# Designing a nanobody against a PepSY domain-containing protein

Target, a PepSY domain-containing protein from Chlorobiales: MKEKPIVDLKEAAQKALDHFYHVSKDAGYQNVAIEEIEKSENGEFWNVTIGYDAPTTDSVYSLSATARRFKILKVDILTEEVVSMKIRTFG

Starting nanobody, numbered sequentially along the chain: QVQLQESGGGLVQAGGSLRLSCAASGSTIENSLVGWYRQAPGKQREFVAISFRGFTDLAGSVKGRFTISRDNAKNTVYLQMNSLEPEDTAVYYCNVFNVKGDYWGQGTQVTVSA

The predicted pose of the binder on its target:
Amino acid sequence: MKEKPIVDLKEAAQKALDHFYHVSKDAGYQNVAIEEIEKSENGEFWNVTIGYDAPTTDSVYSLSATARRFKILKVDILTEEVVSMKIRTFG
Amino acid sequence: QVQLQESGGGLVQAGGSLRLSCAASGSTIENSLVGWYRQAPGKQREFVAISFRGFTDLAGSVKGRFTISRDNAKNTVYLQMNSLEPEDTAVYYCNVFNVKGDYWGQGTQVTVSA
Repeated sequence: MKEKPIVDLKEAAQKALDHFYHVSKDAGYQNVAIEEIEKSENGEFWNVTIGYDAPTTDSVYSLSATARRFKILKVDILTEEVVSMKIRTFG
Repeated sequence: QVQLQESGGGLVQAGGSLRLSCAASGSTIENSLVGWYRQAPGKQREFVAISFRGFTDLAGSVKGRFTISRDNAKNTVYLQMNSLEPEDTAVYYCNVFNVKGDYWGQGTQVTVSA
């Protein structure tokens, strides 16, 4: 019987951050931060929320126009794989 | 440059308590993952405890005995170790992780005698 390796919170955060940068390298995102980390209710995933500033397209005077946006990345606690990256909204 | 200074290690009898401190400079801990890892001689470094904002997690082997806490104003993270066992003997390392990097202290020795 194979014992399951457990990915700790830091390893999950590292994997999530690496994945975020890989997928987002051409997007112009700034002020990247880890905002929230939670273990899923069933204990199978780390849910890592990454916040960032994204350029907006709705201003003709868009010299510094950005909006704060969030992605939630689900990291499998056994395999260390990021299994999804989805838009997260609050409120 | 980020620097981490650990303190509070030492020799203690089984059943005793120690409190480790890790003072950080060069980066605030408020928006960082902060944690403790340990390494016994001849073994790989292992996770002990981690904290991010209001979230904490502990290794199963130390749950109920160890507590991680932080003081953001002092930029310091703590590990309270109660009911110590000889198996807890190791060098304990402070860790700070954020988008800028992964930072480690030099370690502090904890020795638990039977």

All structures and outcomes here are computed predictions, and none is measured in an assay.

## Candidate 1

If I introduce F55Y+V99K, does binding go down?

Prediction: Yes, it drops sharply, and no reliable complex emerges. In the parent sequence, the best design so far, CDR2 Phe55 touches target Leu9 and Trp46, while CDR3 Val99 meets target Leu17, Val32 and Ala33. A hydroxyl and a charge may suit these greasy surfaces poorly.

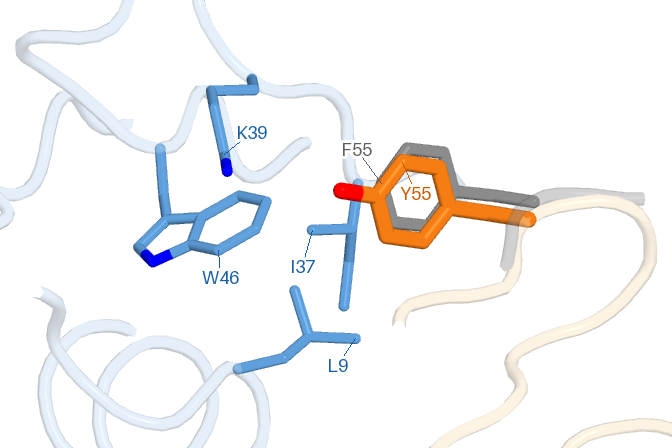
F55Y near target Leu9, Ile37, Lys39 and Trp46, with the old side chain gray, the new orange and target residues blue. Throughout, dashed lines are the polar contacts of just the one model drawn; the discussion ignores those that don't recur across predictions.

## Candidate 2

Does F97Q+V99L leave binding intact?

Prediction: No, it impairs binding severely, leaving the pose uncertain. The parent's CDR3 Phe97 lies against target Lys10, Ala13, Gln14, Leu17 and Ile34. Polar glutamine probably cannot replace that ring, though the larger Leu99 may contribute.

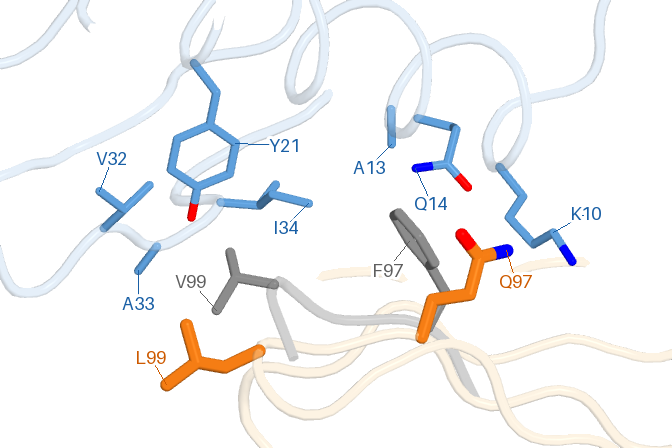
F97Q+V99L laid onto the parent's pose, near target Lys10, Ala13, Gln14, Val32 and Ile34.

## Candidate 3

Could F55T+V99P weaken the interaction with the target?

Prediction: Unlikely; it should strengthen it. Thr55 gives up target Trp46 but keeps Leu9 and hydrogen-bonds to the Ile37 backbone. Pro99 retains valine's contacts, adds target Ile34 and may stiffen CDR3. Either could help, and both enter the parent sequence.

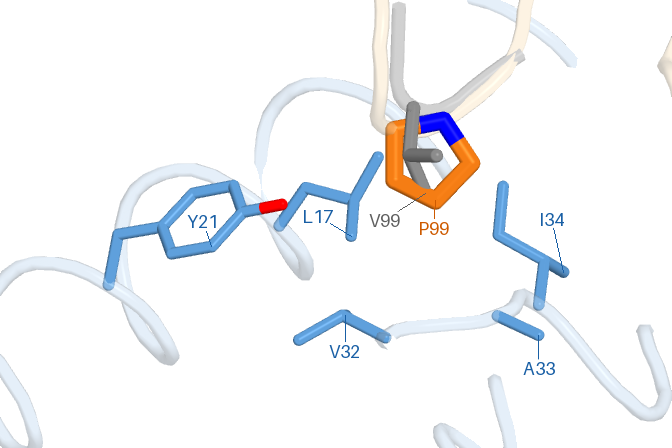
V99P beside target Leu17, Val32, Ala33 and Ile34.

## Candidate 4

If I introduce I50L+F52W, does binding go down?

Prediction: Yes, it drops. In CDR2, Leu50 adds target Asp8 to Leu9 and Lys10, and Trp52 covers the target strand from Ile34 to Ile37, as phenylalanine does. However, binder Leu33 loses target Ala13 and Ile37, suggesting that the reshaped side chains disturb neighboring packing.

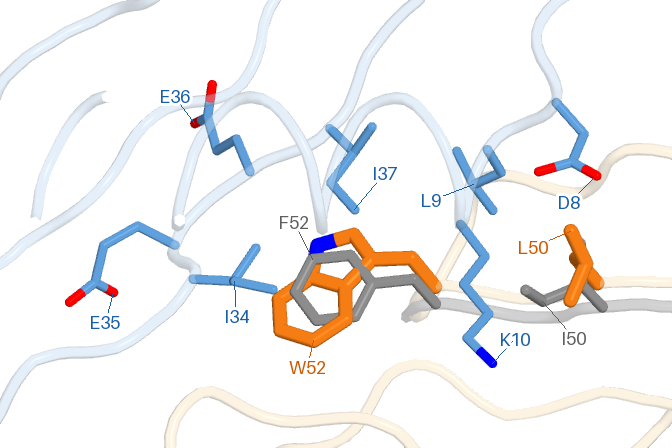
I50L+F52W with target Asp8 to Lys10 and Ile34 to Ile37.

## Candidate 5

Does T55D+N98F leave binding intact?

Prediction: No, it impairs binding badly. Asp55 loses threonine's contacts, and CDR3 position 98 makes no lasting contact before or after. Binder Arg53 gains a salt bridge to target Glu35, but Leu33 and Pro99 lose packing. A carboxylate may be unwelcome beside target Leu9.

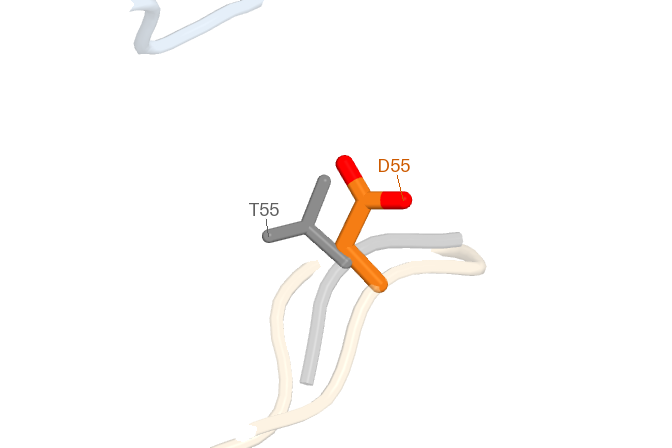
T55D, with the old binder laid onto the new pose and no target residue close enough to draw.

## Candidate 6

Could F52Y+R53H weaken the interaction with the target?

Prediction: Yes, it likely weakens it greatly. Tyr52 adds hydrogen bonds to the backbone of target Ile34 and Glu35, but His53 loses arginine's bond to the Glu35 backbone. Binder Thr55 also loses its backbone bond, so CDR2 may sit less well along the strand.

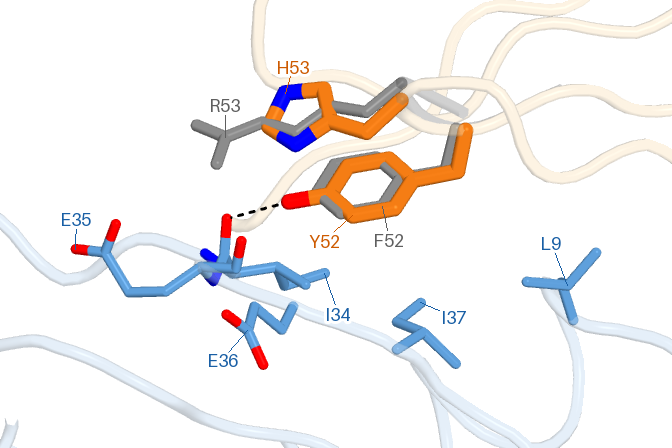
F52Y+R53H near target Leu9 and Ile34 to Ile37.

## Candidate 7

If I introduce L33M+F52W, does binding go down?

Prediction: Yes, it drops. CDR1 Met33 keeps leucine's contacts with target Leu9, Lys10, Ala13 and Ile37, and Trp52 keeps the strand. Yet binder Thr55 loses its hydrogen bond and Pro99 loses target Ile34. Extra bulk again seems to cost contacts elsewhere.

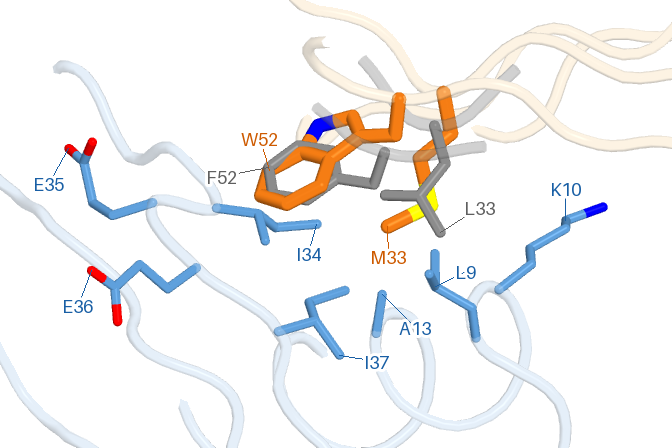
L33M+F52W with target Leu9, Lys10, Ala13 and Ile34 to Ile37.

## Candidate 8

Does L33F+N98G leave binding intact?

Prediction: No, it impairs binding heavily. Phe33 trades target Ile37 for Ile34, while binder Phe97 loses target Ala13 and Leu17, and Phe52 loses Glu35. A new salt bridge from binder Asp57 to target Lys39 does not compensate. The added ring may crowd its neighbors, or non-contacting Gly98 may loosen CDR3.

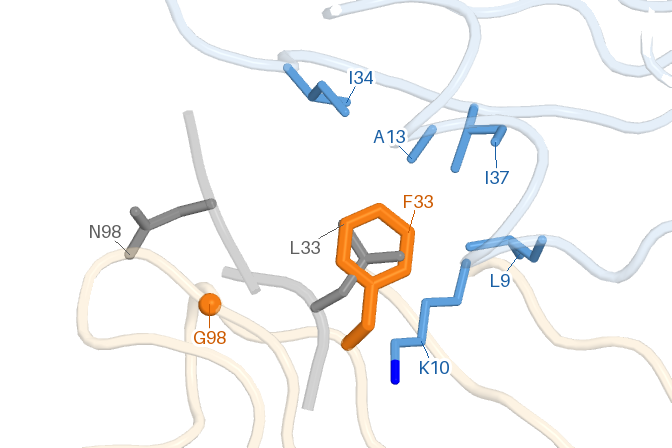
L33F+N98G near target Leu9, Lys10, Ala13, Ile34 and Ile37.

## Candidate 9

Could G54T+K100R weaken the interaction with the target?

Prediction: Unlikely; it should stay similar. Neither CDR2 position 54 nor CDR3 position 100 holds a contact before or after, which may explain the tolerance. The parent sequence stays unchanged.

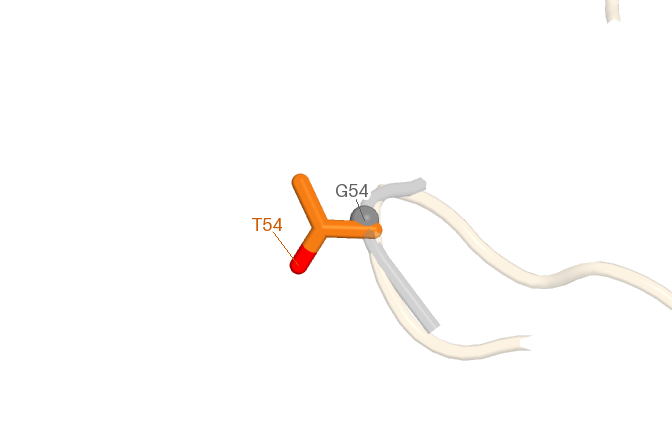
G54T, with no target residue close enough to draw.

## Candidate 10

If I introduce D57K+P99F, does binding go down?

Prediction: Yes, it falls steeply. Phe99 keeps only target Val32 from proline's patch, suggesting that the ring is too large to settle there. The charge reversal in CDR2 swaps a glancing contact with target Leu9 for one with Asp8, and binder Asn95 stops packing against target Lys10.

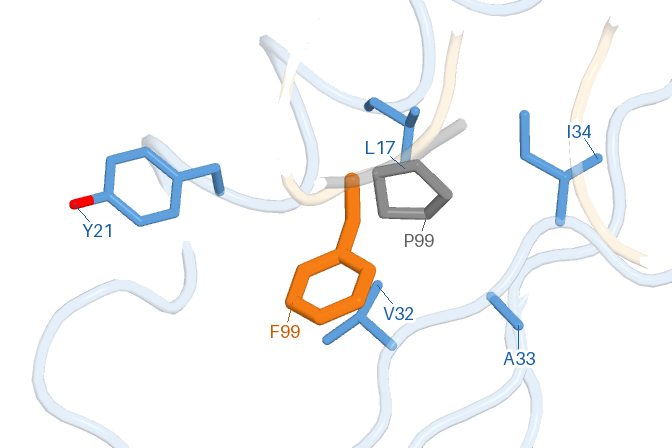
P99F near target Leu17, Tyr21 and Val32 to Ile34.

## Candidate 11

Does F52R+T55Y leave binding intact?

Prediction: No, it impairs binding severely, and the complex has no dependable pose. Arginine replaces the ring lying along target Ile34 to Ile37, and tyrosine replaces the small residue bonded to the Ile37 backbone. Either could disrupt CDR2's fit.

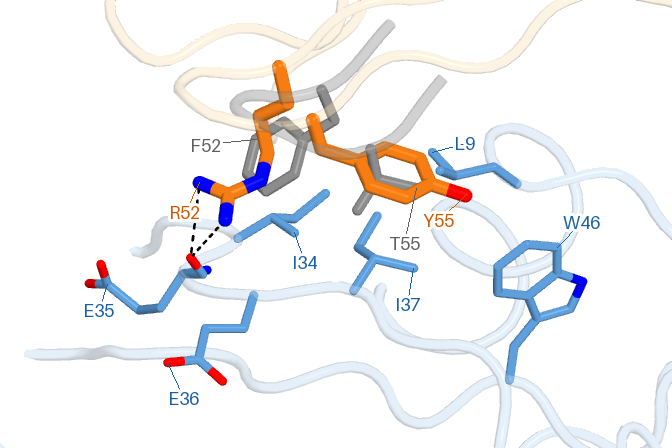
F52R+T55Y near target Leu9, Ile34 to Ile37 and Trp46.

## Candidate 12

Could F52Y+R53I weaken the interaction with the target?

Prediction: Yes, it likely weakens it greatly. Tyr52 again bonds to the target backbone but loses Ile37, and Ile53 drops arginine's bond to target Glu35. Both Tyr52 candidates also remove Arg53, so the cost cannot be assigned to either position alone.

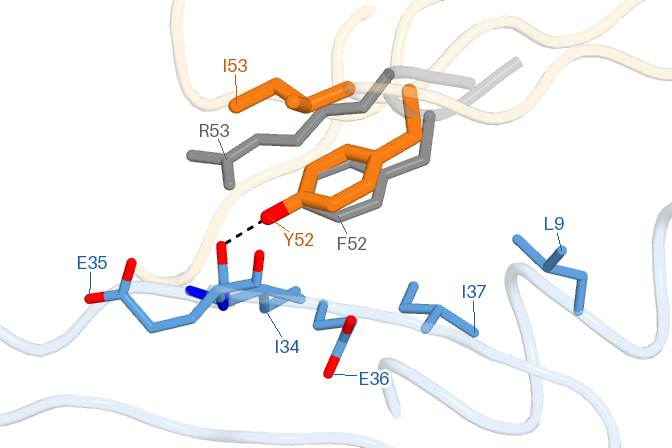
F52Y+R53I near target Leu9 and Ile34 to Ile37.

## Candidate 13

If I introduce S32D+L33V, does binding go down?

Prediction: No, it goes up. CDR1 position 32 remains out of contact, and Val33 keeps only target Leu9 and Lys10. Although binder Pro99 loses target Ile34, Ile50 gains Asp8, Thr55 packs against Ile37, and Asp57 bonds to the Leu9 backbone. The smaller valine may let CDR2 settle closer. Both mutations join the parent sequence.

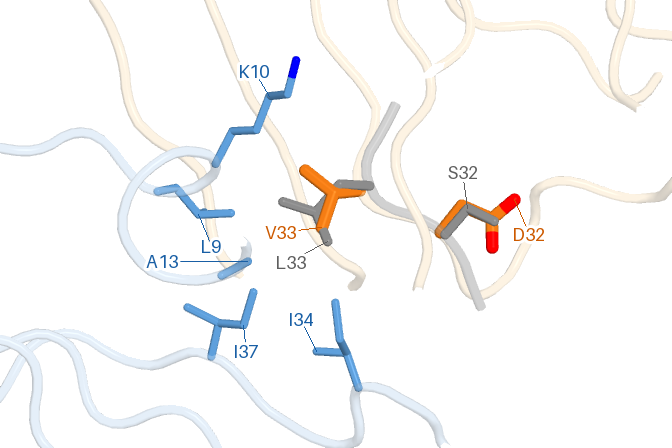
S32D+L33V near target Leu9, Lys10, Ala13, Ile34 and Ile37.

## Candidate 14

Does F97E+P99V leave binding intact?

Prediction: No, it impairs binding drastically, with no trustworthy pose. Glutamate puts a charge where Phe97 covers target Ala13, Leu17 and Ile34. Valine at 99 is compatible with the starting pose, so losing the ring is the likelier cause.

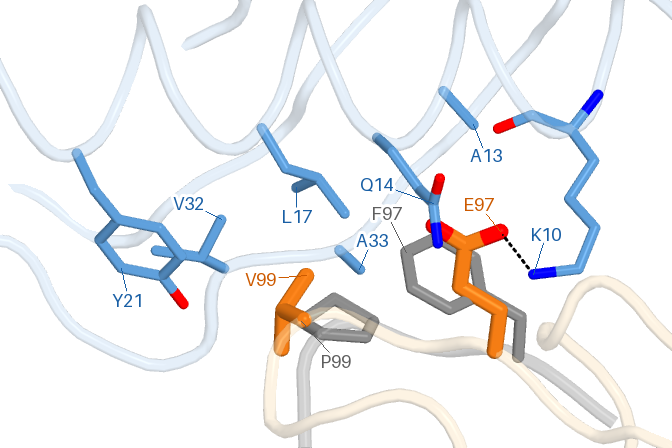
F97E+P99V near target Lys10, Ala13, Gln14, Leu17, Val32 and Ala33.

## Candidate 15

Could V33A+I50V weaken the interaction with the target?

Prediction: Yes, it likely weakens it. Ala33 only grazes target Leu9, Val50 loses Asp8, and both lose Lys10. New contacts from binder Tyr37, Phe52 and Pro99 do not make up for this. Trimming both side chains probably leaves this patch underfilled.

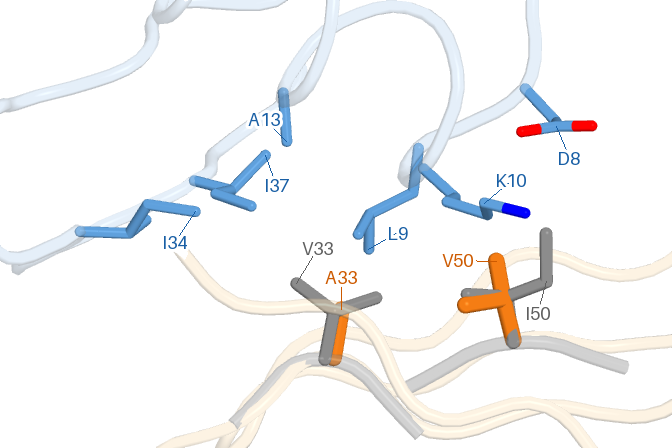
V33A+I50V near target Asp8 to Lys10, Ala13 and Ile37.

## Candidate 16

If I introduce T55N+P99V, does binding go down?

Prediction: Yes, it drops sharply. Asn55 keeps the bond to the target Ile37 backbone but loses threonine's packing, and binder Asp57 leaves target Leu9 and Trp46. Val99 matches proline's contacts. Threonine's methyl group, proline's rigidity or both may matter.

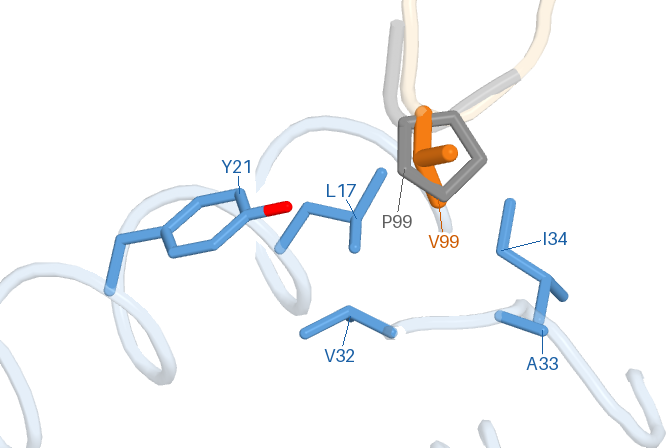
P99V beside target Leu17, Tyr21 and Val32 to Ile34.

## Candidate 17

Does I50K+F52L leave binding intact?

Prediction: No, it impairs binding severely, and no convincing pose forms. Lys50 would bring a positive charge against target Leu9 and Lys10, while Leu52 would offer the strand less surface than phenylalanine. Either may be responsible.

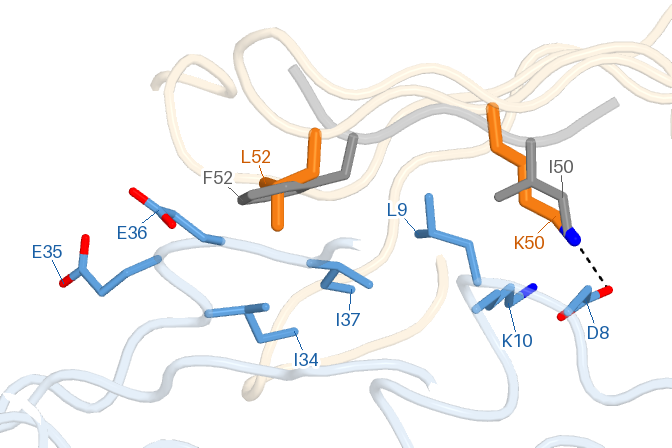
I50K+F52L near target Asp8 to Lys10 and Ile34 to Ile37.

## Candidate 18

Could G54S+T56I weaken the interaction with the target?

Prediction: Unlikely; it should strengthen it. Neither CDR2 position has a lasting target contact before or after, so contacts do not explain the gain. An effect on loop shape is possible. Both mutations are kept.

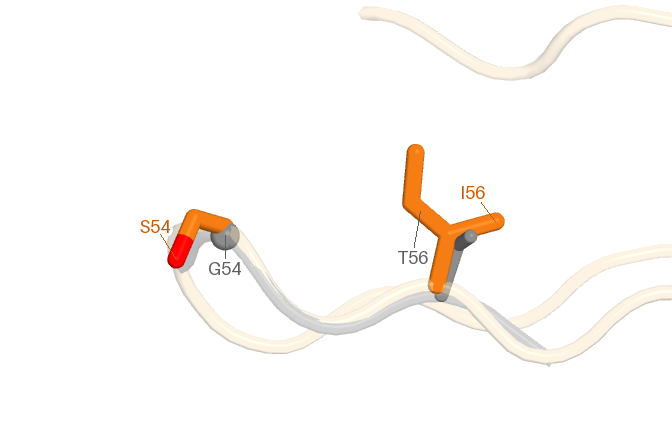
G54S+T56I, with no target residue close enough to draw.

## What this target wants from a binder

The best design is candidate 18, which carries S32D+L33V+G54S+F55T+T56I+V99P and is predicted to bind far better than the start, with a confidently modelled interface.

Final sequence: QVQLQESGGGLVQAGGSLRLSCAASGSTIENDVVGWYRQAPGKQREFVAISFRSTIDLAGSVKGRFTISRDNAKNTVYLQMNSLEPEDTAVYYCNVFNPKGDYWGQGTQVTVSA

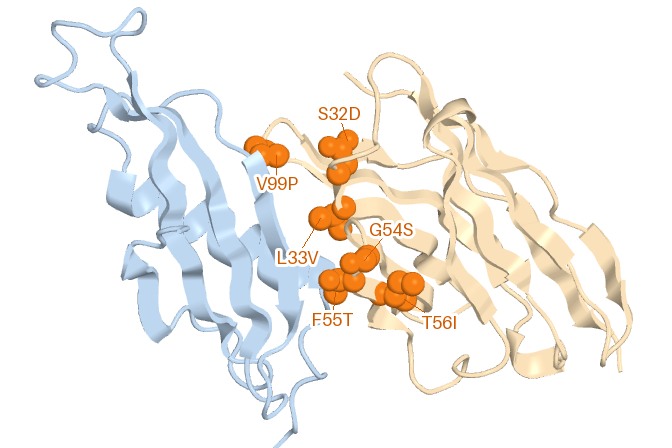
The final complex, with the target pale blue, the binder pale orange and side chains that differ from the start as orange spheres.

Because the mutations come in pairs, individual preferences are inferences. Around target Asp8, Leu9 and Lys10, the predictions favor medium-sized, branched hydrophobic residues at binder positions 33 and 50, namely valine and isoleucine. Framework Phe47 rests against target Asp8, while binder Asn95 and Asp102 meet target Lys10 through a hydrogen bond and a salt bridge.

They favor phenylalanine at binder position 52, along target Ile34 to Ile37, and at 97, against the helix bearing target Ala13 and Leu17. Compact Pro99 suits the adjoining hydrophobic patch. Binder Thr55 and Asp57 each combine packing with a hydrogen bond to the target backbone, and Arg53 appears worth keeping.

The predictions argue against extra bulk at binder positions 33, 52 and 99, shrinking 33 and 50 together, polar replacements for Phe97, and new charges on the hydrophobic contacts. A new hydrogen bond or salt bridge is not expected to help when the surrounding fit suffers.